# Substitutions in a minibinder for a Ferroplasma protein

The target is the integron-associated effector binding protein domain-containing protein from Ferroplasma sp. Type II.

Target sequence: MRYLIDTDVKLIGLKSPDGPVSAGKTFDNLERKLLSLKGRKFYGLSKLEGDNLTYFACVKVQEEDASKLGLQEIVLPKGEYEREVIVDWEEHIDQISEQFEKMESKNIVDPQRFFVEYYRSRKELILMVPIK

Starting minibinder sequence: DEEEEEIEMFELLLEIIAELMKKFMKKFRETTDPTEKREYLNNLQIILRILRRLFRRVLRRGNSPDAIRLAASIDEVIRFLRRFLKEQKDKSSQ

Predicted structure:
């Protein structure tokens, strides 16, 4: 389903040191650096750059100064995305990559923007693929 | 206790497999010899099969937060490698 992000989304987070391999530990580290987890919704951003898969674990910025928390600023760019939802995602982890591949096969992917895993709730994982 | 040790072992295995994957991808990029390029791609296909087997074992063994996060990480690595292999296969076929 086509989805328009009409304004850049400001995030703060951490780059995973070993790409997707250390993604889970990077979310744990992010949680420890945040002042509060109340109301925070987590994002996983990934992009293939040459031979490297870059991965960021993020939250939307609120009133924080990222540098004071030891976090970096990341922008989720505005533009067109294809968006799908996985319900009860913890029980369907094997479907995440399959769903991204389906979304990729139906679209012309914009290689300059991130693939998005938006953990909207404990039950809903939103996947977004940047499209031209 | 035993579940925690098993998940830690699976994490170590993923790290080892991922390092080998990155080594073969690097060597593939650096070589100009078509035979060597093909051998490195074959090795990466083997790594993909190993990753899929590890993934299934992690999914079968645990529902803890650590196991879920590890499963998600393995799934991401599989997606990355499959995309890499598909792109290289398309180039060599054309």
């Amino acid at each position: 389903m086509r989805y328009l992000i009409d304004t850049d989304v400001k995030l703060i987070g951490l780059k995973s040191p070993d790409g997707p391999v250390s993604a889970g530990k990077t979310f744990d580290n992010l949680e420890r650096k945040l002042l509060s987890l109340k109301g925070r919704k987590f994002y996983g951003l990934s992009k293939l750059e040459g031979d490297n898969l870059t991965y960021f674990a993020c939250v939307k910025v609120q009133e924080e100064d990222a540098s004071k928390l030891g976090l970096q600023e990341i922008v989720l760019p505005k533009g067109e995305y294809e968006r799908e939802v996985i319900v009860d995602w913890e029980e369907h982890i094997d479907q995440i990559s399959e769903q991204f591949e389906k979304m990729e096969s139906k679209n012309i992917v914009d290689p300059q923007r991130f693939f998005v895993e938006y953990y909207r709730s404990r039950k809903e994982l939103i996947l977004m693929v940047p499209i031209k | 206790d035993e579940e925690e040790e098993e998940i830690e072992m699976f994490e170590l295995l993923l790290e080892i497999i991922a390092e080998l994957m990155k080594k073969f991808m690097k060597k593939f990029r650096e070589t100009t010899d078509p035979t060597e390029k093909r051998e490195y791609l074959n090795n990466l296909q083997i790594i993909l099969r190993i990753l899929r087997r590890l993934f299934r074992r992690v999914l079968r063994r645990g529902n803890s937060p650590d196991a879920i996060r590890l499963a998600a990480s393995i799934d991401e690595v599989i997606r990355f490698l499959r995309r890499f292999l598909k792109e290289q296969k398309d180039k060599s076929s054309q």

All structures and binding effects described here are computed predictions, not laboratory measurements.

## Step 1: R79Y

Q: How does R79Y, in the binder's helix 3, compare with the starting design?

A: Predicted affinity is about the same, so the starting design remains the current lead. Tyrosine loses arginine's hydrogen bond to target S46 but still rests against S97 and F100, adding packing with E101 and F115 and a hydrogen bond to E104. These gains may offset the loss.

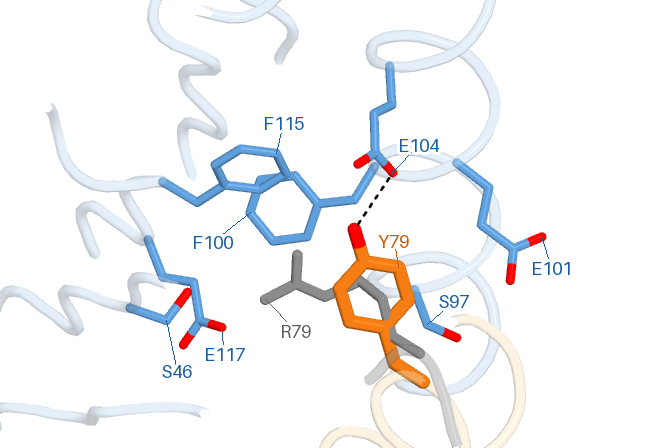
Binder R79Y near target S46, F100 and E104, with the old side chain gray, the new one orange and target residues blue. These views use one predicted model apiece and draw its polar contacts as dashes; the text follows the consensus of the predictions, so the two can differ.

## Step 2: R29N and F55R

Q: What follows from R29N in helix 1 and F55R in helix 2?

A: The calculation favors the pair, which becomes the current lead. Binder position 29 gives up its salt bridge to target D51. Position 55 keeps contact with target D94 but leaves I93, which binder D75 now touches. Arginine may suit the acidic D94, though neither substitution is tested alone.

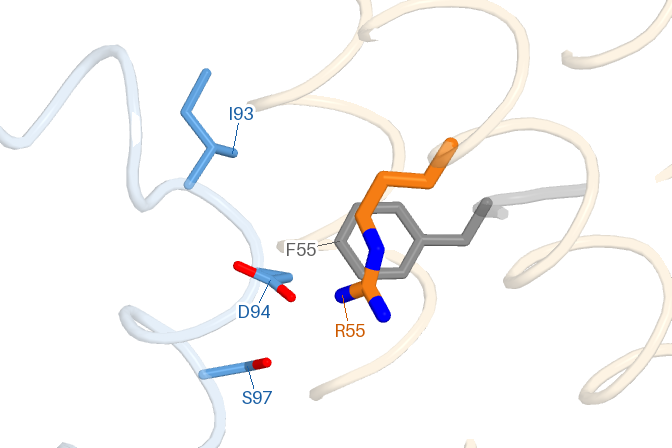
Binder F55R beside target I93 and D94.

## Step 3: F80M

Q: What does F80M do in helix 3?

A: It leaves predicted affinity essentially level and is not kept. Methionine retains target L48 and L53 and exchanges D51 for P20, while binder M25 picks up D51 and L53. A flexible hydrophobic chain apparently can replace the ring on this largely nonpolar patch.

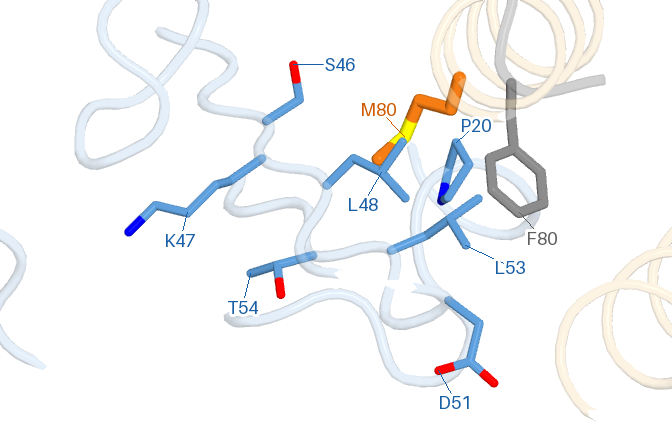
Binder F80M among target P20, L48, D51 and L53.

## Step 4: D66S and S73G

Q: How do D66S and S73G fare in helix 3?

A: They are strongly disfavored by the calculation and dropped. In the current lead, binder D66 lies near the like-charged target D28, and binder S73 hydrogen-bonds to the backbone of target G24. The variant cannot be placed reliably. Glycine may hurt by removing that bond and loosening the helix, but its effect is not isolated.

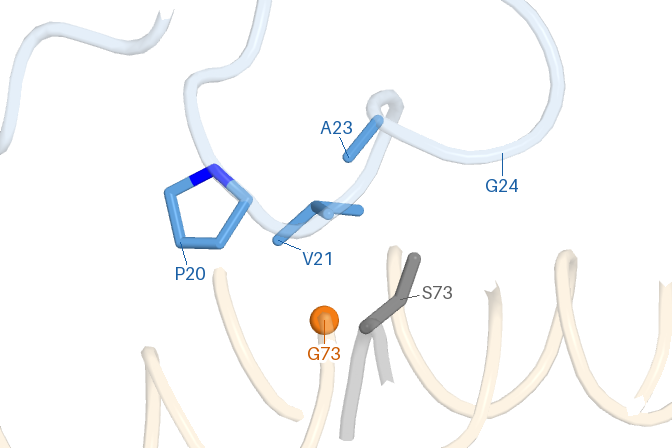
Binder S73G near target V21 and G24.

## Step 5: I68V, E76Y and R79H

Q: What happens when helix 3 takes I68V, E76Y and R79H?

A: Predicted affinity is far lower, and the current lead stands. Beforehand, binder I68 sits against target W89, E90 and I93, binder E76 against target P20 and Y55, and binder R79 against target S46, S97 and F100. No dependable complex emerges afterward, so contacts cannot identify the cause.

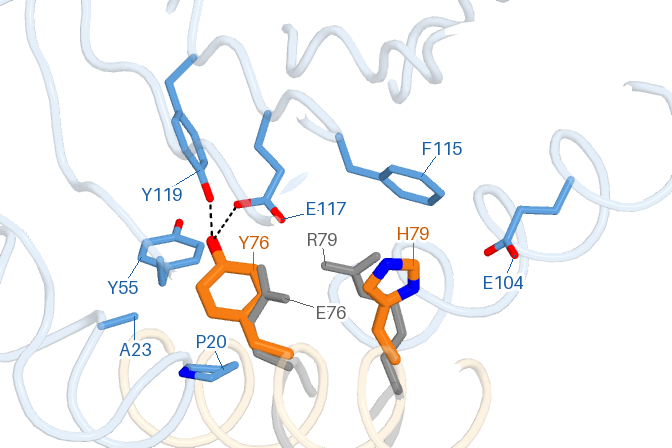
Binder E76Y and R79H near target Y55, F115 and E117.

## Step 6: I68P and R82I

Q: How does the calculation treat I68P and R82I in helix 3?

A: It disfavors them heavily, so neither is kept. Binder position 68 loses its hold on target W89, E90 and I93, and proline may also distort the helix. Binder I82 still touches target E101 but cannot form arginine's salt bridge. Either loss could contribute.

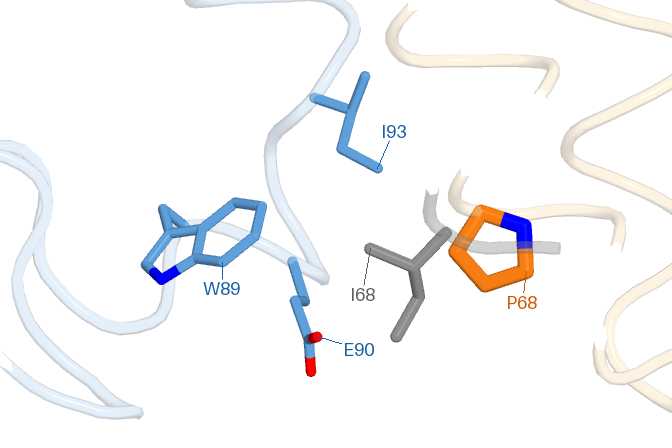
Binder I68P beside target W89, E90 and I93.

## Step 7: R55S and D75F

Q: What comes of R55S in helix 2 with D75F in helix 3?

A: Predicted affinity is lower, and the pair is set aside. The short binder S55 no longer reaches target D94. Binder F75 lies against target I93 and D94 but forfeits aspartate's hydrogen bonds to the side chain and backbone of S97. The added bulk seems not to repay these losses.

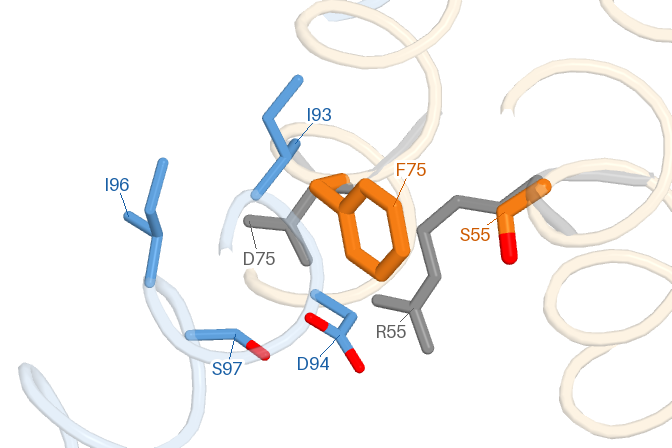
Binder D75F and R55S near target I93, D94 and S97.

## Step 8: R69D

Q: What is the effect of R69D in helix 3?

A: Predicted affinity is much lower, so arginine stays. Binder R69 lies against target G24 and forms salt bridges with D28 and E31, whereas the variant has no trustworthy placement. Aspartate probably turns attraction to this acidic patch into repulsion.

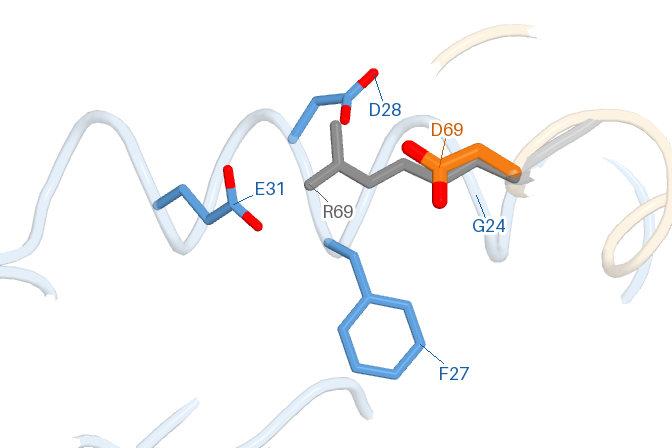
Binder R69D, overlaid on the earlier design's pose, near target D28 and E31.

## Step 9: S73T

Q: How does S73T fare in helix 3?

A: It is favored by the calculation and joins the current lead. Threonine preserves the hydrogen bond to the backbone of target G24 and adds contact with V21, although binder L14 loses its packing there. The extra methyl group plausibly supplies nonpolar contact while the hydroxyl keeps its role.

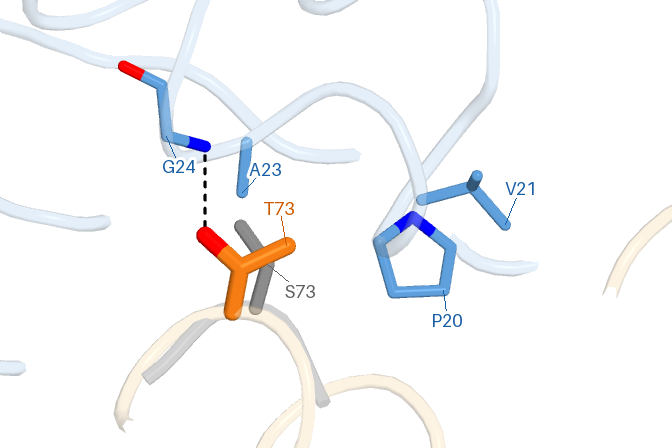
Binder S73T beside target V21 and G24.

## Step 10: L14F, E15Q and Q88K

Q: What do L14F and E15Q in helix 1 do alongside Q88K in helix 3?

A: Predicted affinity is higher, and all three are carried forward. The larger binder F14 settles against target V21, which leucine only grazed, while binder T73 loses that contact. Binder Q15 surrenders the salt bridge to target K25, but binder E11 takes it over. Binder K88 adds a salt bridge to target D51. The credit cannot be assigned to any one substitution.

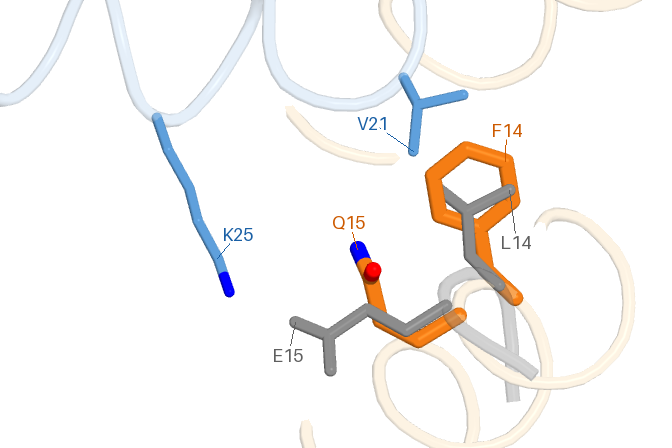
Binder E15Q and L14F near target V21 and K25.

## Step 11: R79Q and K88A

Q: What results from R79Q and K88A in helix 3?

A: The calculation strongly disfavors them, and the current lead holds. Binder R79 hydrogen-bonds to target S46 and pairs with E117, while binder K88 pairs with target D51. The variant's position is uncertain, but removing positive charges that face acidic residues is a plausible cause.

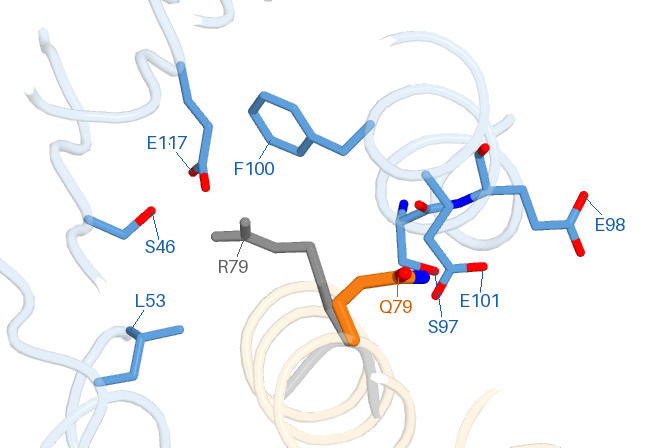
Binder R79Q, overlaid on the earlier design's pose, near target S46, F100 and E117.

## Step 12: A72Q

Q: How does the design respond to A72Q in helix 3?

A: Predicted affinity hardly moves, so alanine stays. Where alanine only brushes target I93, glutamine packs against W89 and I93 and hydrogen-bonds to Y119. Binder T73 regains target V21, but binder F80 loses target L48, which may cancel the gains.

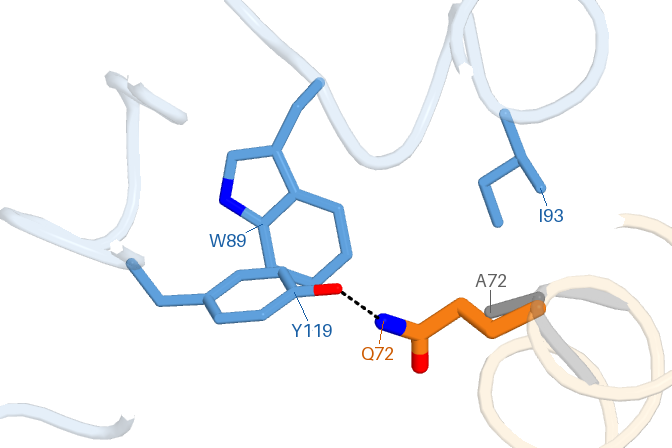
Binder A72Q among target W89, I93 and Y119.

## Step 13: E11I, L59Y and E76S

Q: What happens with E11I, L59Y and E76S, in helices 1, 2 and 3 respectively?

A: Predicted affinity is far lower, and none is kept. Binder position 11 loses its salt bridge to target K25. Position 59 shifts from target I93 to E91, hydrogen-bonding to its backbone. Binder S76 removes a like charge near target E117 but loses the hydrogen bond and packing with Y55. Together, the losses appear to dominate.

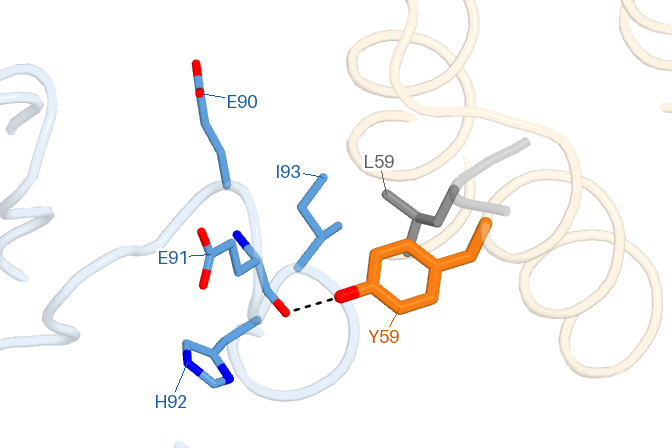
Binder L59Y near target E91 and I93.

## Step 14: K22I, R55D and K88N

Q: How do K22I, R55D and K88N, one in each helix, fare?

A: They are sharply disfavored by the calculation and discarded. Binder positions 22 and 88 lose their salt bridges to target D18 and D51, respectively, and position 55 leaves target D94. Each substitution removes a positive charge near an aspartate, suggesting a poorer charge match overall.

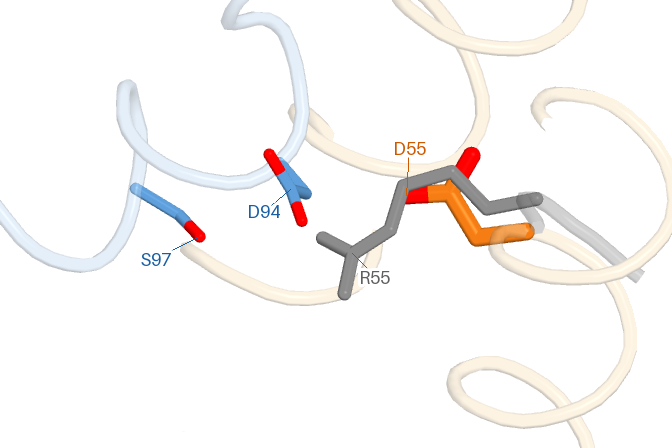
Binder R55D near target D94 and S97.

## Step 15: I68V, A72S and E87L

Q: What follows from I68V, A72S and E87L in helix 3?

A: Predicted affinity is about unchanged, and the current lead remains. Binder V68 keeps isoleucine's contacts with target W89, E90 and I93, while binder S72 only skims the surface. Binder L87 removes a like charge near target D51, but binder E11 loses its salt bridge. Valine's tolerance here points toward E76Y, R79H or both as the trouble in step 5.

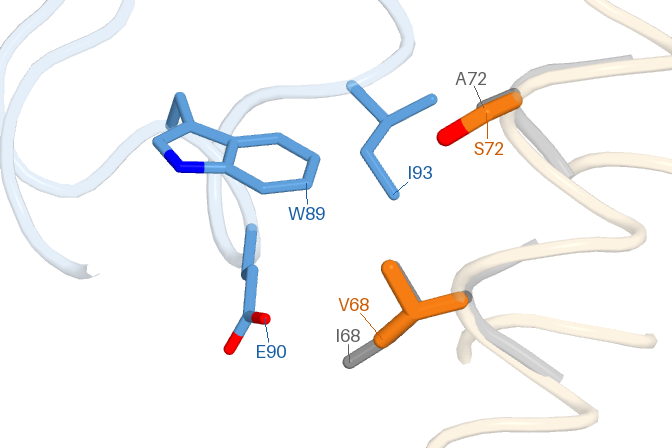
Binder I68V and A72S beside target W89, E90 and I93.

## Step 16: R82N

Q: What does R82N do in helix 3?

A: The calculation shows no real preference, so arginine stays. Asparagine replaces the packing and salt bridge at target E101 with a hydrogen bond, and binder E11 loses its pairing with target K25. A neutral polar partner seems sufficient for E101.

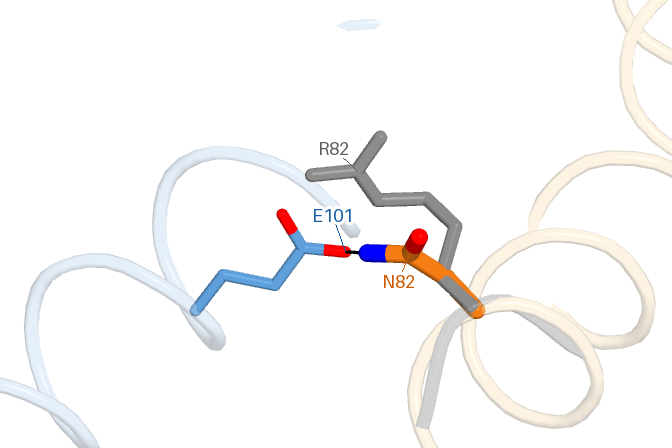
Binder R82N beside target E101.

## Step 17: T73F, F80S and R83N

Q: How does the design fare with T73F, F80S and R83N in helix 3?

A: Predicted affinity is much lower, and the set is dropped. The variant has no reliable pose, so the reasons are inferred. Binder F73 lacks the hydroxyl that bonds to target G24, binder S80 is probably too small to cover target P20, L48 and L53, and binder N83 cannot keep the salt bridge to target E104.

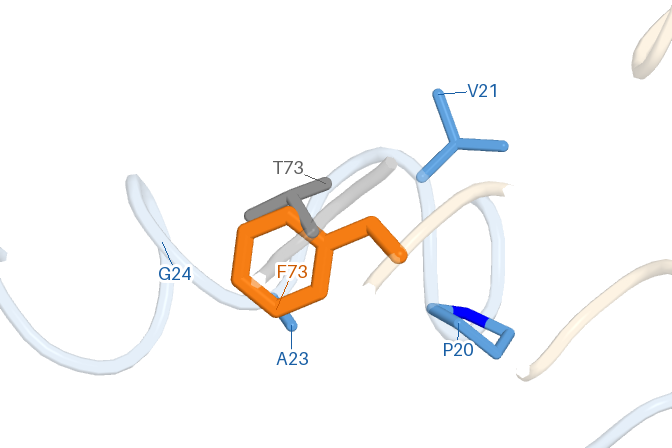
Binder T73F near target V21 and G24.

## Step 18: E19N, V77F and E87D

Q: What comes of E19N in helix 1 with V77F and E87D in helix 3?

A: The calculation disfavors them by a wide margin, leaving the current lead in place. Beforehand, binder E19 and E87 sit near the like-charged target D18 and D51, and binder V77 nestles against target P20 and V21. Phenylalanine may be too bulky there, but with combined substitutions and no credible complex, that remains a guess.

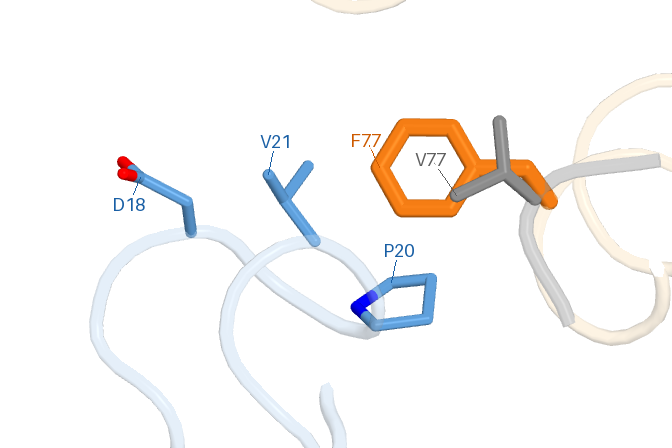
Binder V77F near target D18, P20 and V21.

## The final design

The best design overall comes from step 10 and carries L14F, E15Q, R29N, F55R, S73T and Q88K. Its predicted affinity is far higher than the starting design's, and its interface is modelled with confidence.

Final sequence: DEEEEEIEMFELLFQIIAELMKKFMKKFNETTDPTEKREYLNNLQIILRILRRLRRRVLRRGNSPDAIRLAATIDEVIRFLRRFLKEKKDKSSQ

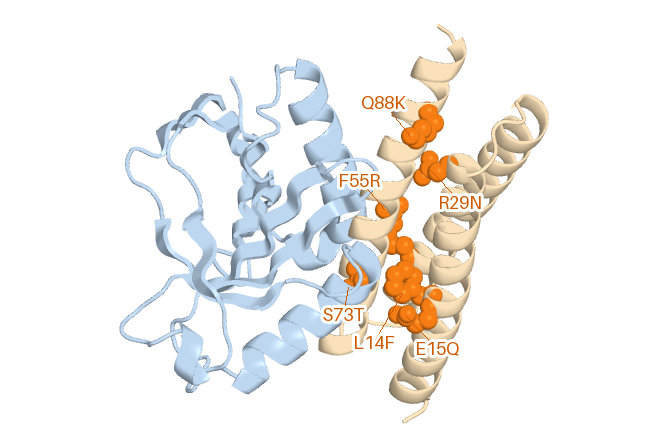
The final complex, with the target pale blue, the binder pale orange and side chains that differ from the start as orange spheres.

## What this target wants from a binder

The predictions favor an interface carried mainly by binder helix 3, with positive charges facing the target's acidic residues. The clearest case is binder R69 opposite target D28 and E31. Combined substitutions also support binder K22, R55, R83 and K88. Charge is not essential everywhere, since position 79 accepts tyrosine and position 82 accepts asparagine.

They also favor fitted hydrophobic side chains: isoleucine or valine at binder position 68 against target W89 and I93, and phenylalanine or methionine at 80 against target L48 and L53. Binder F14 and V77 cover target V21. Threonine is preferred over serine at binder position 73, beside target G24, and the best design keeps hydrogen bonds from binder D75 and E76 to target S97 and Y55.

The predictions argue against aspartate at binder position 69. Less certainly, because these substitutions come in groups, they disfavor proline at 68, glycine at 73, phenylalanine at 73, 75 or 77, tyrosine at 76, serine at 76 or 80, histidine or glutamine at 79, and removing several positive charges at once.